Mutational analysis of a minibinder against a Pleosporales Ecp2-like protein

Target sequence: MHIPLLFLALLIPLATPHPRRQLNYCTGDKSKVGYCETLTYIDRTASTKRSPPTTQECQDTCRLGIFGEAGDWIVTFEDSQPSTYRQNMLGWPCGFSIARAPGQPQNYSFSMNNQDIGDIVDEVLTRFVPLHNGTVAAEGLVQCEGWNATWFVERLH

Starting binder sequence: GNRTNFVQVANDDGDYVNLSLLVDPAGRVLTYRILTEPERRPFSDLSPAVRAKIEARVARHDA

Here is the predicted structure of the unmutated complex.
Amino acid sequence: MHIPLLFLALLIPLATPHPRRQLNYCTGDKSKVGYCETLTYIDRTASTKRSPPTTQECQDTCRLGIFGEAGDWIVTFEDSQPSTYRQNMLGWPCGFSIARAPGQPQNYSFSMNNQDIGDIVDEVLTRFVPLHNGTVAAEGLVQCEGWNATWFVERLH
Amino acid sequence: GNRTNFVQVANDDGDYVNLSLLVDPAGRVLTYRILTEPERRPFSDLSPAVRAKIEARVARHDA
């Protein structure tokens, strides 16, 4: 009763069930309704210009960036941004970025929440990591609030 | 309750700053935080012009 039993029992909470078994930090809450529907997924792992990020780097982006702070991105494209402008939104070195899509006006805005972004990254990892040796890069189209945009999962500069 | 919005402010020369805005239910921005990414030199481009763009973006936020 001195050094409390508690102390002994709790220092290692069940030896912490570990968790080293491949937790998927990109799951989030799949019941959460977002603003977006992803239209296409294109594997760019072999063609990306920088080294594709590793699975772990993208899991860290999910854990620390995408789901580390909840909120809505207000994505805005304006005349001051060139047509090739790619918004680097979050994550490093595995980054999530977004750009204009073909057929959209020069100026427009829409929302994306953390689950919208997380769902994209989760699907990228599910689809494409098994086809490669532990790395991945991808891009595609997404529609949010009726607006199309191009998304990218890739190594951020 | 309050909510968080994330926005990007592009600055001169193609650089940018990402902000986290804390917004009350009436849509007023209570405070903001500049987000920093590890490999970027955050604030190295915080000229008066960049600061003015940040303040303008915060002032016009419609959430």

The target is an Ecp2 effector protein-like domain-containing protein from Pleosporales. In the starting complex, the binder's first strand pairs with the target backbone at D72 and I74, while its side chains reach the nonpolar W73 and I74, the acidic E69 and E78, and the stretch from Y85 to W92. The binder has 63 residues; throughout, higher residue numbers denote the target and all others the binder. All structures and changes in binding are computed predictions, unconfirmed by measurement. Each design is made from the best so far, called the working design, and compared with it.

1. V7W+Y16Q changes a first-strand valine resting on target I74 and a second-strand tyrosine touching N88. Introducing the pair greatly lowers predicted affinity. No reliable complex emerges, so neither the added bulk nor the lost ring can be singled out.

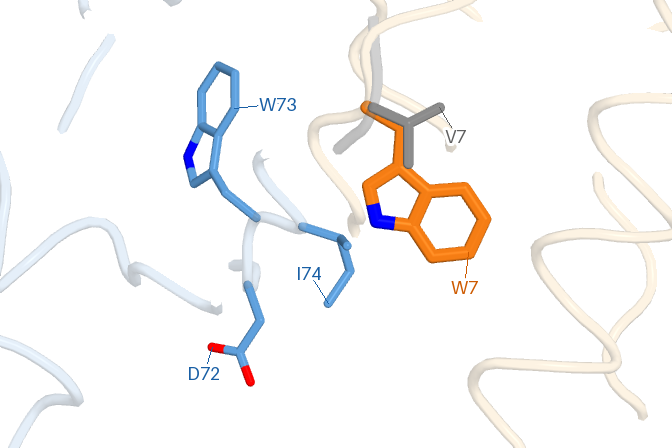
V7W near target D72, W73 and I74, with the old side chain gray, the new one orange and target residues blue. These views use one predicted model apiece and draw its polar contacts as dashes; a bond that most other predictions lack is treated as absent in the text.

2. V7R+E39W+H61L alters the valine on I74, a loop glutamate against W92 and a helix histidine that grazes I74. Against the working design, this variant loses on predicted affinity. R7 and W39 keep their predecessors' partners, but Y16 moves from N88 to Y85 and the R60 salt bridge to E78 disappears, which may contribute.

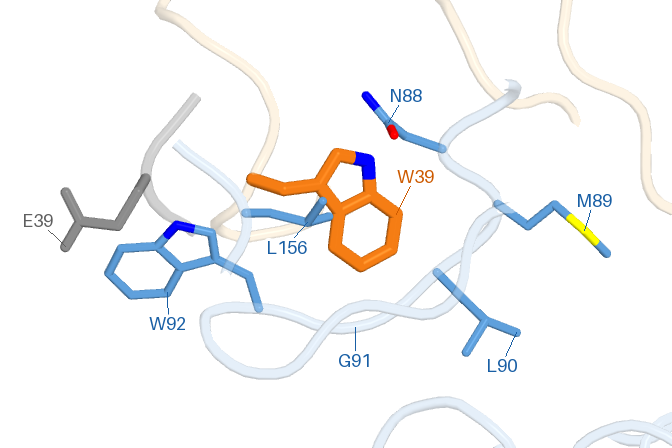
E39W near target L90, G91 and W92, with the old binder laid onto the new pose.

3. Y16L+R33P replaces the tyrosine on N88 and the third-strand arginine that pairs with E69. Given these mutations, the binder is expected to bind far worse. Its placement is uncertain, but proline cannot form the salt bridge and may distort the strand.

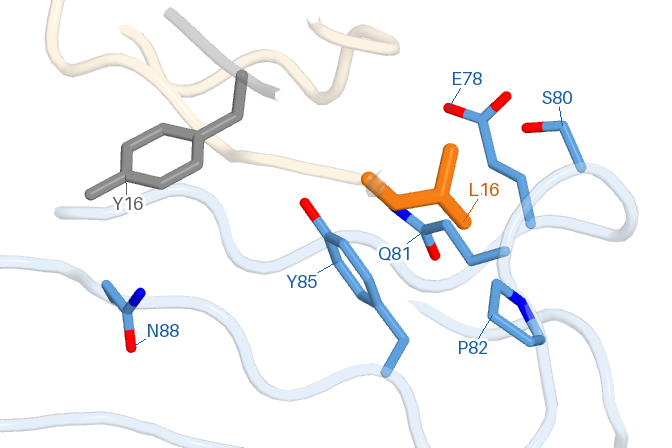
Y16L near target Q81, Y85 and N88, with the variant laid onto the earlier pose.

4. F6W+P38L enlarges the first-strand ring lying against E69, A70, G71 and W73, and replaces a loop proline touching W92. The mutations sharply reduce predicted affinity. No dependable pose is found; possibly tryptophan is too large here, or the loop relies on proline's rigidity.

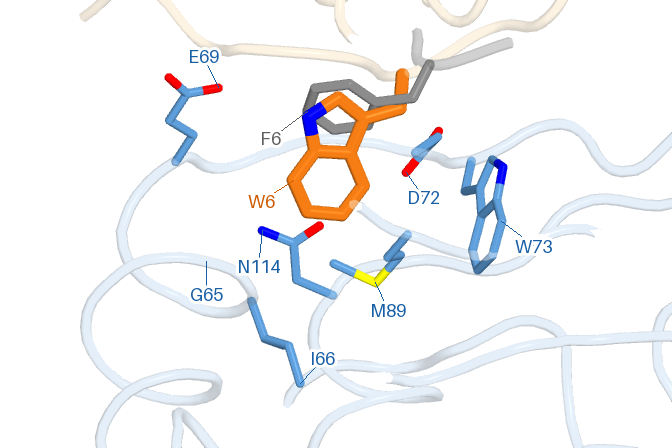
F6W among target E69, D72, W73 and M89.

5. R3Q+F6Y+Q8N falls along the first strand, where R3 has no lasting partner, F6 lies beside A70 and W73, and Q8 touches Q87 and hydrogen-bonds to Y85 and the N88 backbone. The variant wins on predicted affinity by a wide margin and becomes the working design. Y6 adds a hydrogen bond to the A70 backbone, while the shorter N8 keeps Y85 and Q87 but releases N88. The binder shifts, bringing Y16 onto Q81 and Y85 and L35 onto W73, as S20 leaves E69 and P38 leaves W92. The new bond and seating plausibly explain the gain, though no mutation is isolated.

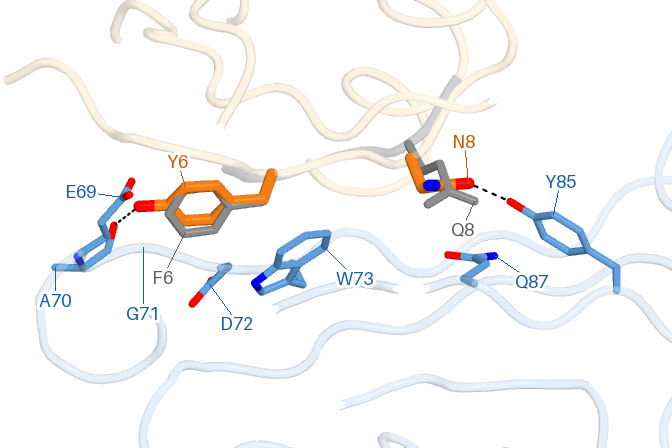
F6Y+Q8N with target A70, W73, Y85 and Q87.

6. N5R+Y16H+R57Q changes N5 on I74, Y16 on Q81 and Y85, and a helix arginine that touches T76 and pairs with E78. With these mutations, the binder is predicted to bind worse. The packing partners remain, but neutral Q57 cannot make the salt bridge, a likely cost.

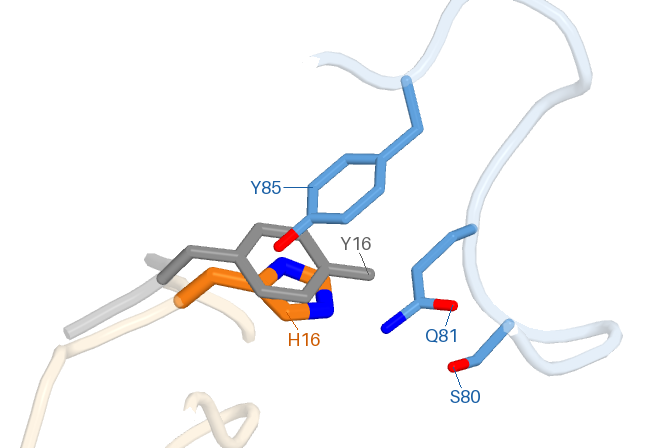
Y16H beside target S80, Q81 and Y85.

7. N5S+V7T+L35Y replaces both residues resting on I74 and the loop leucine on W73. Introducing them lowers computed affinity greatly. The complex cannot be modelled with confidence; small hydroxyl side chains may cover I74 poorly, or tyrosine may crowd W73.

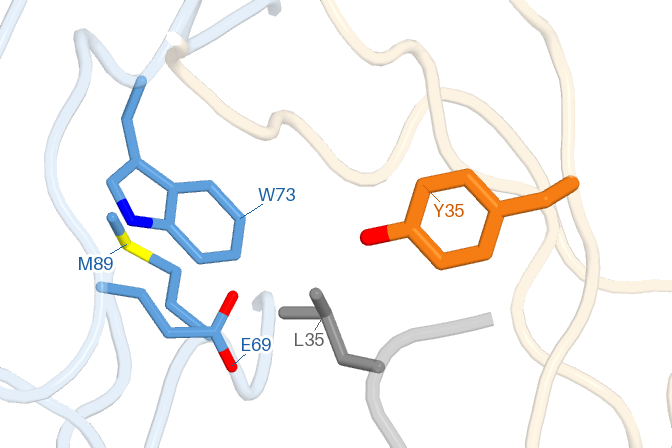
Binder L35Y near target E69, W73 and M89, with the variant laid onto the earlier pose.

8. T4R+R40E changes a threonine whose backbone pairs with D72 and a loop arginine with no persistent target contact. This variant wins on predicted affinity and becomes the working design. R4 keeps the backbone bond, E40 stays unengaged, and R60 gains a hydrogen bond to S109. The mutated residues' own contacts do not explain the gain.

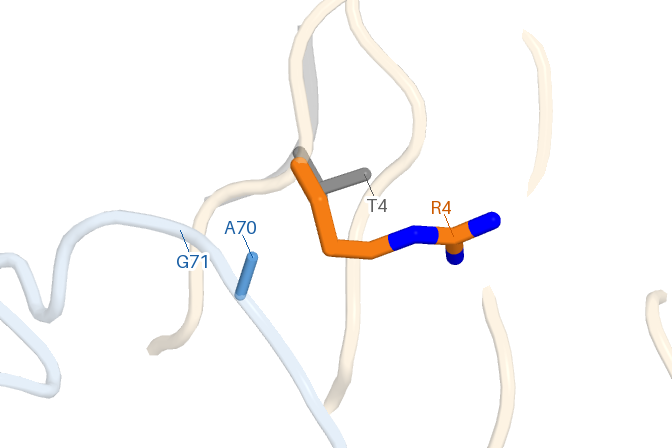
T4R beside target A70 and G71.

9. G1M+N5I alters the unengaged amino terminus and the asparagine on I74. Given this pair, the binder is expected to bind worse. M1 finds no partner, I5 still meets I74 and L35 additionally reaches E69, leaving the loss unexplained.

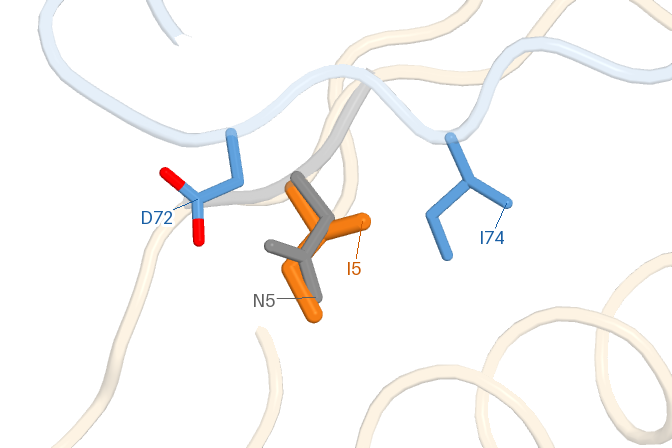
N5I beside target D72 and I74.

10. N18Y+R33Y replaces the arginine paired with E69 and a second-strand asparagine that touches W73 and M89 and hydrogen-bonds to the N88 and M89 backbone. The mutations cut predicted affinity steeply. Y18 still makes packing contacts but loses those hydrogen bonds, and Y33 offers E69 only a neutral hydrogen bond. The bonds from Y6 to A70 and R60 to S109 also go, suggesting that aromatic bulk cannot replace this polar network.

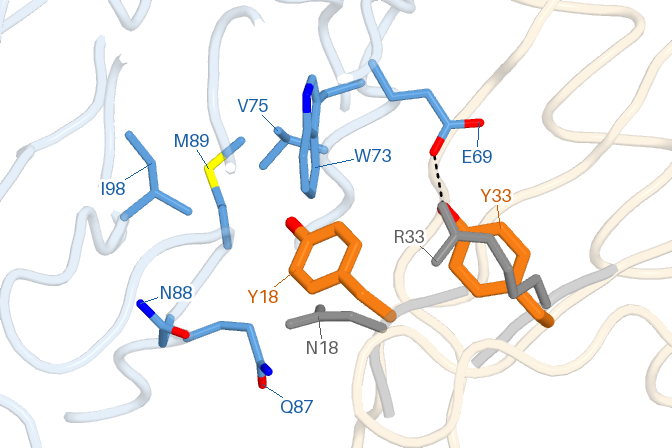
N18Y+R33Y with target E69, W73, N88 and M89.

11. N5V+Y6L changes the asparagine on I74 and the tyrosine that lies against W73 and hydrogen-bonds to E69 and A70. The variant roughly ties on predicted affinity and is not carried forward. V5 meets I74, and L6 retains G71, W73 and the strand pairing, although V7, Y16 and H61 lose contacts. The tyrosine hydroxyl thus appears dispensable in this combination.

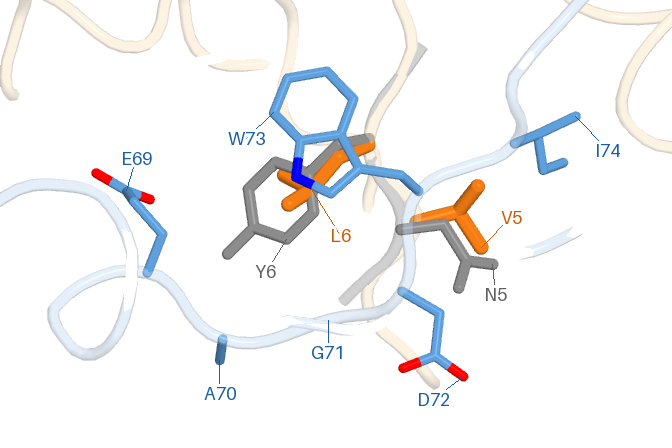
N5V+Y6L along target residues E69 to I74.

12. N5I+I34L+L35S alters N5 on I74, a third-strand isoleucine without a regular target partner, and L35 on W73. So changed, the binder is predicted to bind far worse. S35 leaves W73 and Y6 loses its bond to A70, although R4 gains a salt bridge to E69. Since design 9 carries N5I with a smaller loss, uncovering W73 may add to the damage.

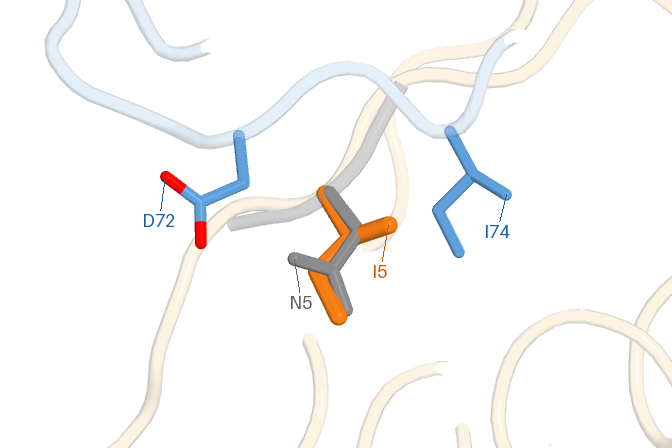
N5I with target D72 and I74.

13. Y6M+Y16N+H61M replaces hydrogen-bonding rings: Y6 at E69 and A70, Y16 at S80, and H61, now at D72 and S111. Introducing these mutations strongly lowers predicted affinity. No trustworthy pose remains, perhaps because ring packing and polar bonds are disturbed together.

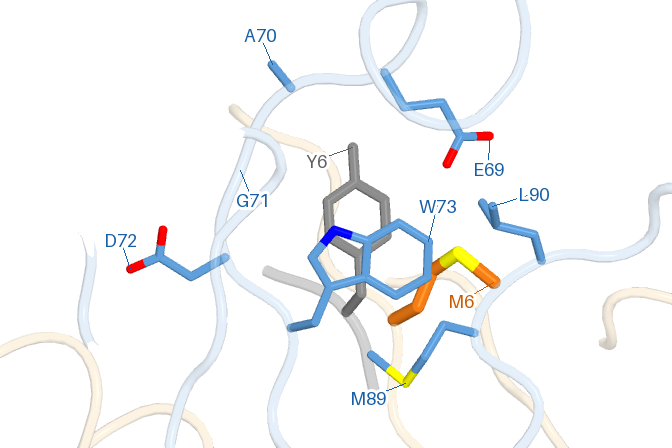
Y6M near target E69, A70, G71 and W73.

14. R4T+N5L+Y6F changes consecutive residues that meet D72, I74 and the surface from E69 to W73, respectively. Against the working design, the variant is about level in predicted affinity and is not adopted. Strand pairing and packing persist, and S20 gains a hydrogen bond to E69, while R60 and H61 lose theirs to S109 and D72. Neither R4 nor Y6 seems essential, although L5 could be compensating.

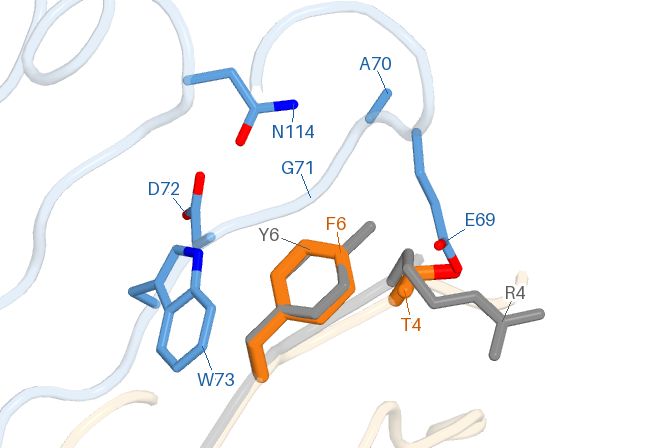
R4T+Y6F beside target residues E69 to W73.

15. N8Y+R57L replaces the asparagine hydrogen-bonded to Y85 and the arginine paired with E78. Given both, the binder is expected to bind much worse. Y8 lies against Y85, Q87 and N88, and L57 against T76, but both polar links vanish. Y16 also leaves S80 and Q81, perhaps displaced by the larger Y8.

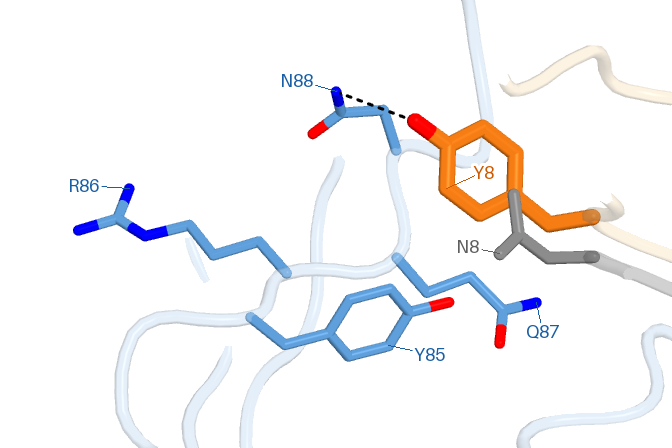
N8Y beside target Y85, Q87 and N88.

16. S20D+L35R+V58D puts charges in place of a second-strand serine grazing E69, the leucine on W73 and a helix valine skimming I74. The mutations greatly reduce computed affinity. The binding geometry is unresolved, but D20 may repel E69, and the other charges may suit their nonpolar surroundings poorly.

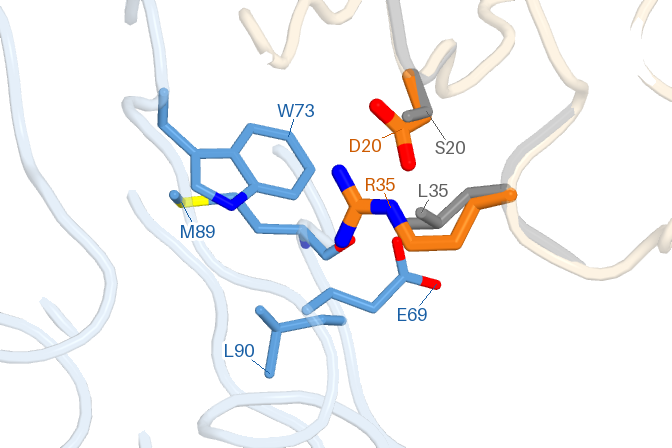
S20D+L35R near target E69, W73 and M89, with the variant laid onto the earlier pose.

17. R4M+Y16W changes the arginine backbone-paired with D72 and the tyrosine engaging S80, Q81 and Y85. The variant loses on predicted affinity. M4 keeps the pairing and W16 still covers Q81 and Y85, so the missing hydrogen bond to S80 may contribute, though design 11 tolerates its loss.

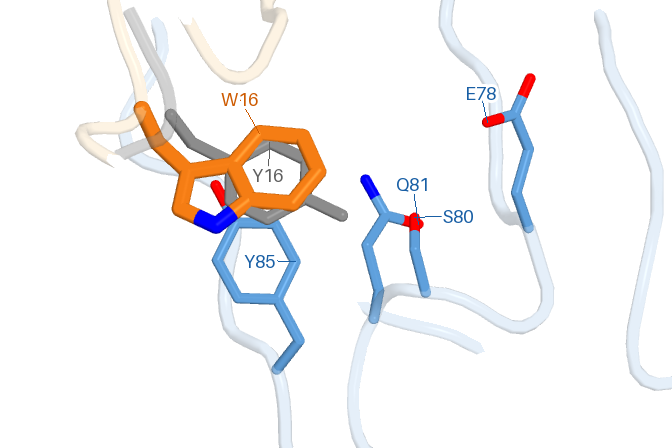
Y16W near target S80, Q81 and Y85.

18. N5S+Y6F+S20T alters N5 on I74, the tyrosine bonded to E69 and A70, and the serine at the edge of E69. With these mutations, the binder is predicted to bind far worse. Contacts change little beyond the lost hydroxyl bonds. Because design 14 tolerates Y6F, suspicion falls on S5 or T20, but their contacts offer no explanation.

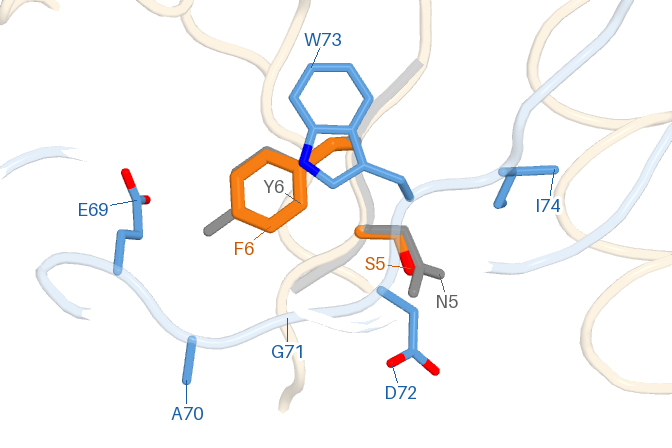
N5S+Y6F along target residues E69 to I74.

The best binder overall is design 8, which carries R3Q+T4R+F6Y+Q8N+R40E. Its interface is modelled confidently, and it is predicted to bind far better than the starting design.

Final binder sequence: GNQRNYVNVANDDGDYVNLSLLVDPAGRVLTYRILTEPEERPFSDLSPAVRAKIEARVARHDA

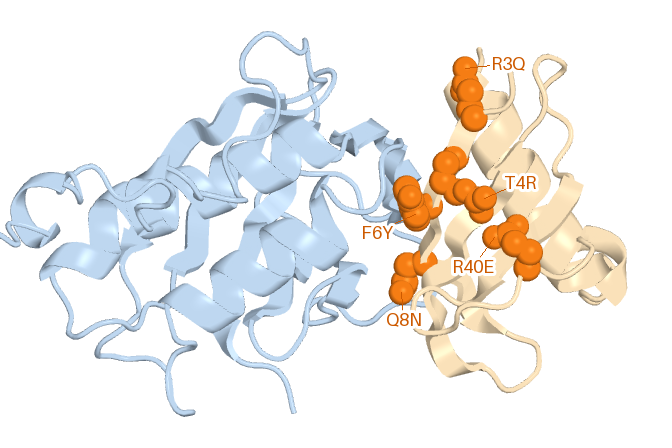
The final complex, with the target pale blue, the binder pale orange and side chains that differ from the start as orange spheres.

The predictions favor a binder whose first strand pairs with target D72 and I74 through positions 4 and 6, with positions 5 and 7 covering I74. Position 6 suits a side chain that fits against G71 and W73: tyrosine adds hydrogen bonds, but phenylalanine and leucine match it in designs with a nonpolar residue at position 5. Around this strand, the favored residues are a compact amide at 8 for Y85, tyrosine at 16 for S80, Q81 and Y85, asparagine at 18 for the N88 and M89 backbone, and leucine at 35 for W73. Arginines at 33 and 57 complement E69 and E78, while R60 and H61 add hydrogen bonds from the helix.

The predictions disfavor designs that remove those salt bridges, replace Y16 or L35, put serine at 5, or introduce tryptophan at 6 or 7 or tyrosine at 8 or 18. Since every design combines mutations, these preferences at individual positions remain inferences.